User: Which surface of the target does this 67-residue minibinder cover? The target is a PepSY domain-containing protein from Pseudomonadota.

Target: MKPYQPVASHVRERLEIAALVAERLDLQWADEVSDQAYMARVEPREVVEQDGRVYLLARDAQGAELRIRLDLIRNLPMPVK

Starting binder: SNHREYEVVVKVSTGKLNEMVAYAAAGDEESLRALATEVLKENGVEEEEALEYEPRIVKRIVEQLAQ

Predicted complex (target, then binder):
């Protein structure tokens, strides 16, 4: 499992808002264990904390469930400033 | 109408992802597009569809480069 790095609070808040309003996101993220990466448009569902790590629970276009560690997201939709 | 808005979850090795980033950084758009198409085909996308969707992969790679 890749080393965990906490994300800034505004990153988490951005994703929580996206889940609240069902905003679809174009994300690119690394797998938690393997040397694989993923690119997809996802529907965020919820931001959760599990064992001290923060995850985005989301669904892909086929409805399959995704669990994405926030610190492994490579192209975050970041607010200005 | 049956307009396709859904996207395939694209799985790619970190090495191949880094190769795409390197092509983008070098301005080698042709190689980047070809590799993105290949990655889509490896993920079960038919070639004709892969050619339609590779610009979305290229966009994400360019976004990563900008970060």

Reply: It covers a face made of strands and their neighbouring loops. The binder's Val10 and Val12 form backbone hydrogen bonds with the target strand at Met39 and Ala37, while its first and third helices reach the target's Asp26, Gln28 and Asn75. However plausible they seem, all the structures and binding effects here are computed, not measured.

User: With this as the working design, how does E7K/K11M alter recognition of the target?

Reply: Predicted recognition worsens. The binder's loop residue Glu7 lies against target Arg41, and its strand residue Lys11 against target Gln36 and Tyr38. The variant has no reliable placement. Lysine may repel Arg41, but the two substitutions cannot be separated.

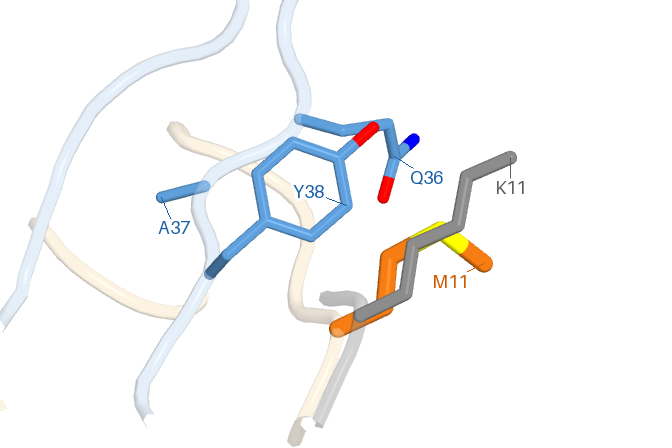
K11M beside target Gln36 and Tyr38, with the old side chain gray, the new one orange and target residues blue. In every panel, a dashed line is a polar contact in that particular model; the description keeps to bonds found in a majority of the models.

User: Compared with the working design, does V12K improve binding?

Reply: No, predicted binding declines. The binder's Val12 both pairs with and rests against target Ala37, and with lysine no convincing complex emerges. Valine's compact, branched shape favors strands, which may explain the loss.

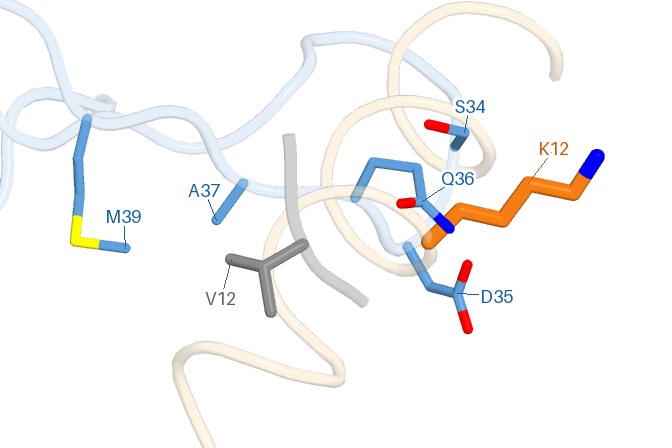
V12K overlaid on the earlier pose, near target Asp35, Ala37 and Met39.

User: Does the binder attach better after L17F?

Reply: No, it is predicted to attach less well. Leu17, in the binder's first helix, touches target Gln28. Phenylalanine leaves the binding mode uncertain, perhaps because the larger ring disturbs the fit nearby.

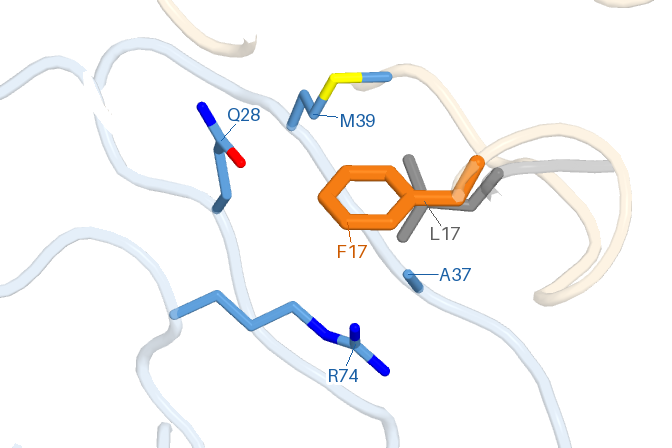
L17F with target Gln28, Ala37, Met39 and Arg74.

User: Will the target be bound less tightly after R60S?

Reply: No, far more tightly, by prediction. Arg60, in the binder's third helix, forms a salt bridge with target Asp26 and touches Met39 and Ala40. Serine instead meets target Gln28. The binder's Val12 now reaches target Met39, while its Leu17 touches target Arg74 and its Asn18 hydrogen-bonds to that arginine. Shedding a long side chain may allow a closer fit that outweighs the salt bridge. R60S joins the working design.

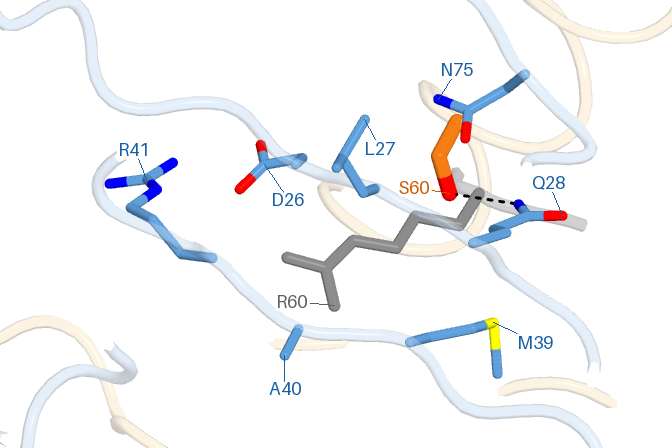
R60S among target Asp26, Gln28, Met39 and Ala40.

User: Tell me whether V12R/I57V affects binding.

Reply: It seems to: predicted binding weakens sharply. The binder's Val12 and third-helix Ile57 both lean on target Met39, and the variant cannot be placed with confidence. Either substitution could strip nonpolar cover from that methionine.

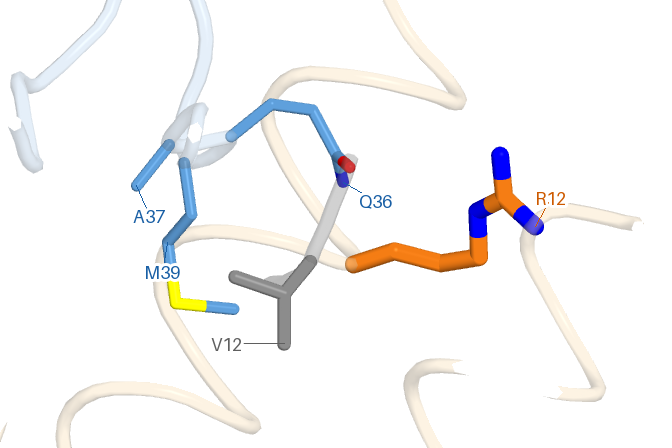
V12R overlaid on the earlier pose, near target Gln36, Ala37 and Met39.

User: How does K11R alter recognition?

Reply: Predicted recognition is about the same. On the binder's strand, arginine keeps lysine's contact with target Tyr38 and adds a hydrogen bond to Gln36. An extra bond need not help, possibly because water competes for it. The working design keeps Lys11.

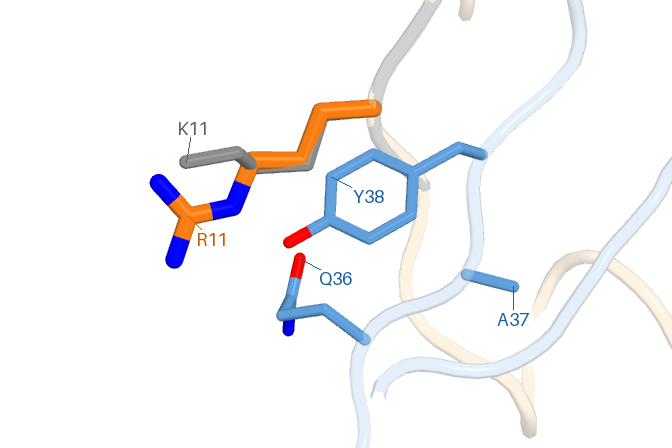
K11R next to target Gln36, Ala37 and Tyr38.

User: Does the E7L/T14Q design improve on the working design?

Reply: No, computed binding declines. The binder's Leu7 only grazes target Ala61, where Glu7 rests. In its first helix, Gln14 retains the backbone pairing with target Asp35 but loses threonine's additional hydrogen bond to that backbone. Contacts from binder Val9 to target Asp60, and from binder Leu17 and Asn18 to target Arg74, also disappear. Either substitution could be responsible.

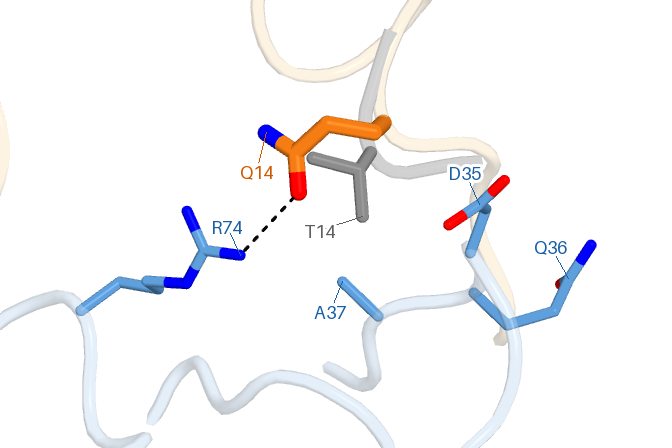
T14Q near target Asp35, Gln36 and Arg74.

User: Does the binder attach better after K11E/L17F?

Reply: No, it is expected to attach less well. The binder's Glu11 touches target Gln36 as well as Tyr38, and its Phe17 reaches beyond target Arg74 to Gln28, Ala37 and Met39. However, binder Asn18 loses its hydrogen bond to Arg74, and binder Ser60 and Gln64 let go of Gln28. The ring may displace useful neighbours, though the charge reversal could also matter.

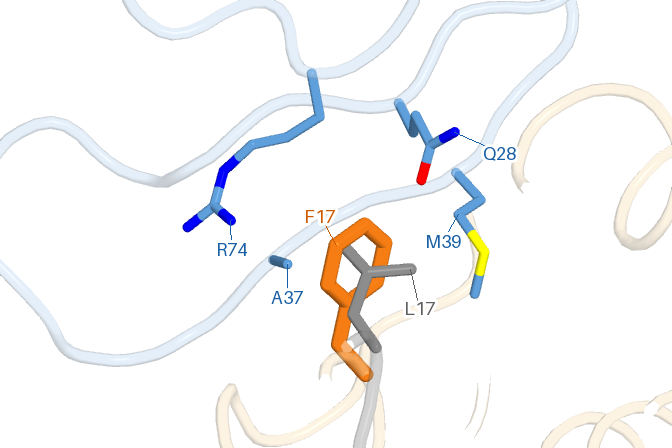
L17F amid target Gln28, Ala37, Met39 and Arg74.

User: Will the target be held less tightly after L17F/Q64F?

Reply: Yes, much less tightly in the prediction. The binder's Leu17 touches target Arg74, and its third-helix Gln64 hydrogen-bonds to target Gln28 and Arg74. With two phenylalanines, no dependable arrangement appears, suggesting that they crowd this polar patch.

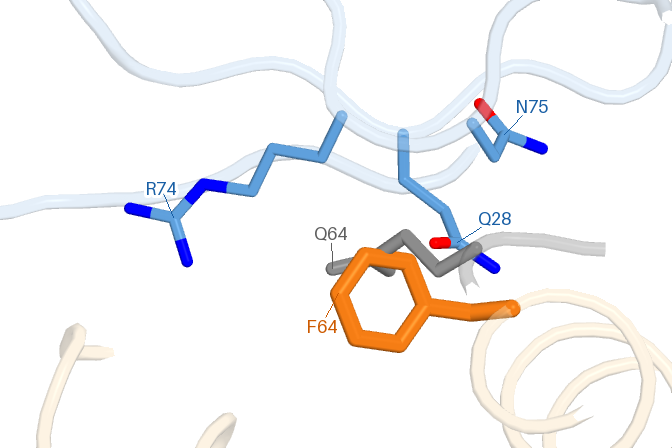
Q64F beside target Gln28, Arg74 and Asn75.

User: Tell me whether V12Y has any effect.

Reply: It appears to: modelled binding is far weaker. The binder's valine fits against target Ala37 and Met39, whereas tyrosine leaves the complex unresolved. Tyrosine also suits strands, so its size is the likelier problem.

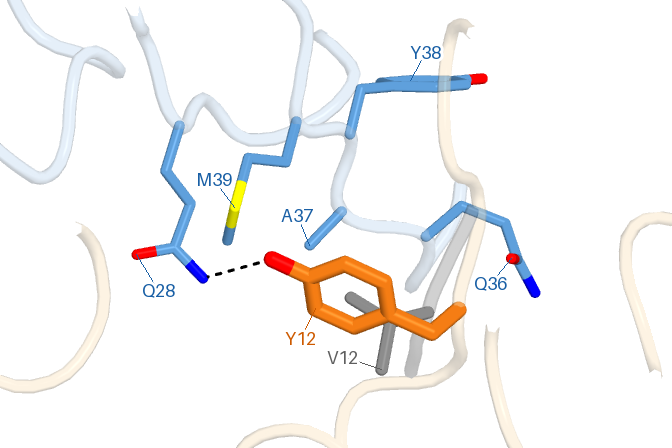
V12Y with target Gln28, Ala37, Tyr38 and Met39.

User: What does V9T/M20R do to recognition?

Reply: Predicted recognition worsens greatly. The binder's loop residue Val9 nestles against target Tyr38, Ala40 and Asp60, while its first-helix Met20 just brushes target Met39. The variant has no trustworthy pose. Both substitutions bring polarity to largely nonpolar contacts, and either might be costly.

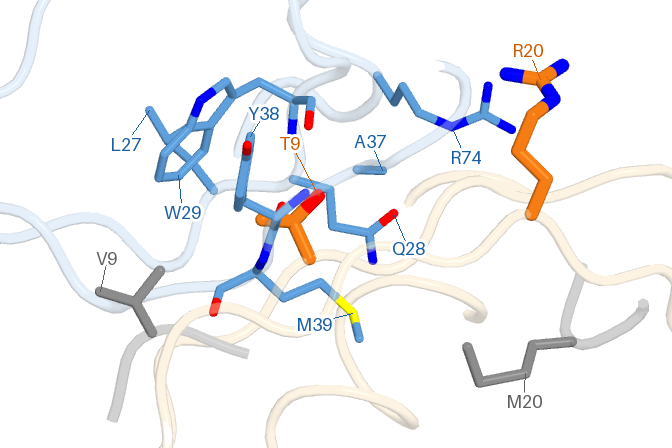
V9T/M20R overlaid on the earlier pose, near target Gln28, Tyr38 and Met39.

User: Against the working design, does S60N/Q64Y improve binding?

Reply: No, predicted binding declines. The binder's Asn60 makes a backbone hydrogen bond with target Gln28, but its Tyr64 merely rests on target Arg74, without glutamine's hydrogen bonds. Binder Leu17 takes over from Val12 against target Met39, and binder Glu63 loses a hydrogen bond to target Asn75. Added bulk on this helix face may be unwelcome.

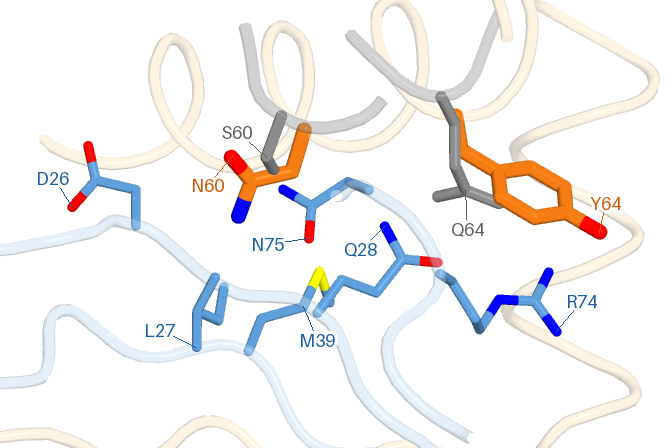
S60N/Q64Y facing target Gln28, Arg74 and Asn75.

User: Does I61A make the binder attach better?

Reply: No, modelled attachment is poorer. Isoleucine and alanine at this third-helix position both only skim target Gln28, yet binder Gln64 loses its hydrogen bonds to target Gln28 and Arg74. Ile61 may therefore help position the helix.

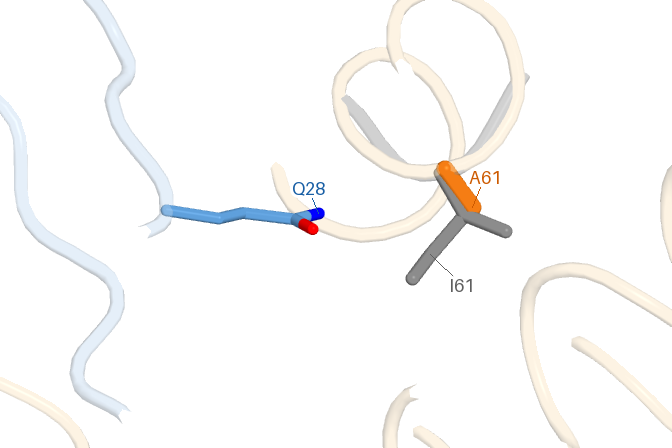
I61A beside target Gln28.

User: Will the target be bound less tightly after E5L?

Reply: No, about equally tightly, as computed. Neither residue at this binder loop position makes lasting contact with the target, which probably explains the indifference. The working design keeps Glu5.

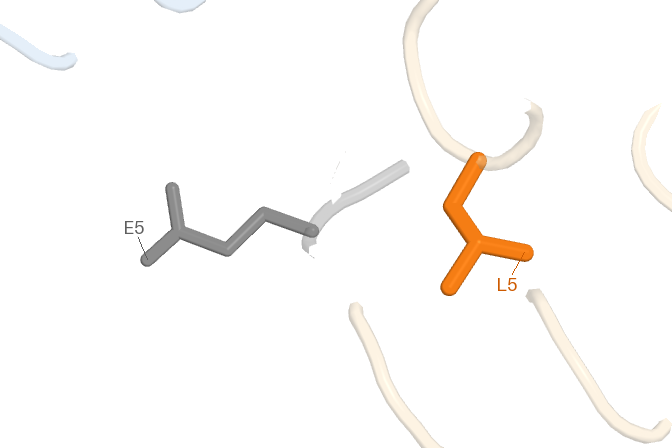
E5L with the old binder overlaid on the new pose and no target residue close enough to draw.

User: Tell me whether P55Y/Q64S affects binding.

Reply: It seems to: predicted binding improves greatly. In the binder's third helix, neither Pro55 nor Tyr55 steadily touches the target. Ser64 gives up glutamine's hydrogen bonds and only grazes target Asn75. The binder shifts, and its loop residue Arg4 gains a salt bridge to target Glu43 and contact with Ala61, despite nearing the positive Arg24. Binder Val12 leaves target Met39, and binder Leu17 and Asn18 leave target Arg74.

Removing proline may relax the helix, or the small serine may permit the shift; neither substitution is tested alone. Both join the working design.

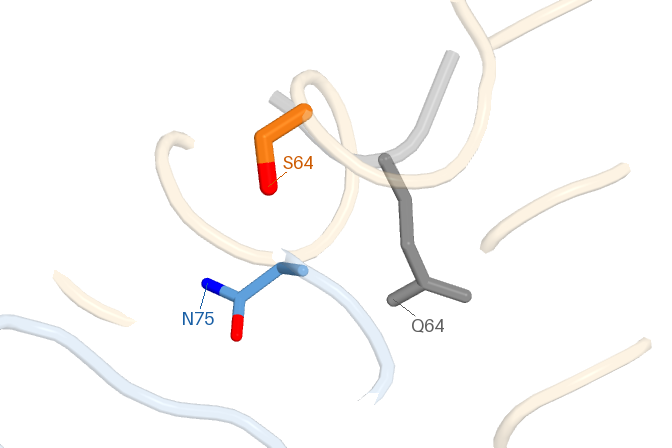
Q64S near target Asn75, with the old binder overlaid on the new pose.

User: How does T14I/L51F change recognition?

Reply: Predicted recognition is essentially unchanged. The binder's Ile14 keeps the backbone pairing with target Asp35 and replaces threonine's additional hydrogen bond with packing, while its Asn18 regains the bond to target Arg74. These changes may balance out. Position 51, in the binder's third helix, has no stable target contact either way. Neither substitution is kept.

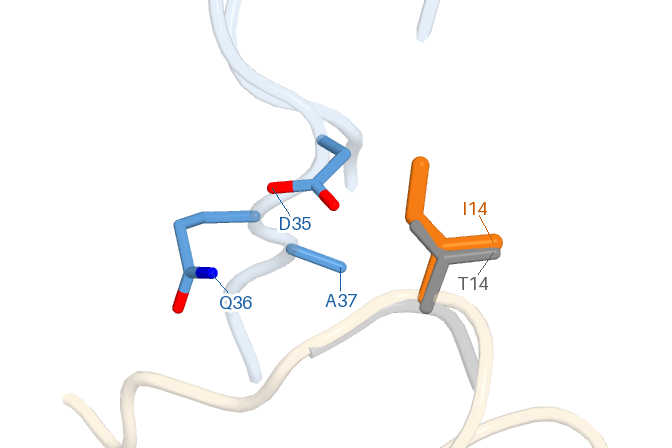
T14I alongside target Asp35, Gln36 and Ala37.

User: Does the V12N design bind better than the working design?

Reply: No, predicted binding falls steeply. The binder's Val12 still pairs with target Ala37, but asparagine yields no credible placement. It is close to valine in size, so polarity or a weaker preference for strands probably matters as well as bulk.

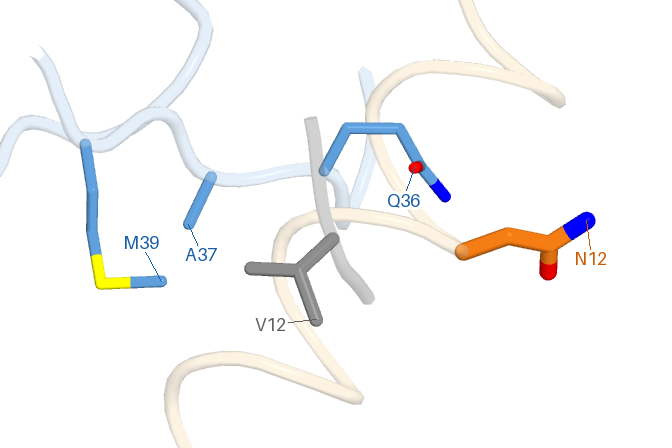
V12N overlaid on the earlier pose, near target Gln36, Ala37 and Met39.

User: Which design is best overall, and what does this target want from a binder?

Reply: The best carries P55Y/R60S/Q64S. It is predicted to bind far better than the starting design, with a confidently modelled interface.

Final binder: SNHREYEVVVKVSTGKLNEMVAYAAAGDEESLRALATEVLKENGVEEEEALEYEYRIVKSIVESLAQ

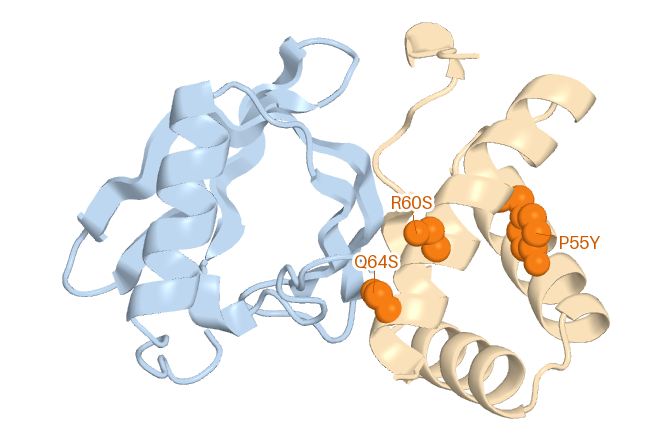
The whole final complex, with the target pale blue, the binder pale orange and the P55Y/R60S/Q64S side chains as orange spheres.

The predictions favor a binder strand paired with target Ala37 and Met39 through Val12 and Val10. Binder position 12 appears to need a compact, nonpolar, branched side chain: lysine, tyrosine and asparagine each fare worse. Nearby, the binder's Val9 covers target Tyr38 and Ala40, its position 11 accepts lysine or arginine, and its position 14 holds target Asp35 with threonine or isoleucine. Charged loop residues complete that side, with binder Arg4 meeting target Glu43, and binder Glu7 meeting target Arg24 and Arg41.

On the binder's helices, the predictions favor serine at 60, and serine at 64 together with tyrosine at 55. Aliphatic side chains then do the packing: Leu17, Val58 and Ile61 cover target Met39, Ile57 meets target Arg41, and Leu65 lies against target Gln28, Arg74 and Asn75. The predictions argue against phenylalanine at binder position 17 and against trimming Ile61. Less certainly, because these come only in paired substitutions, they also discourage aromatic rings at 64, added polarity at 9 or 20, and removing the negative charge at 7.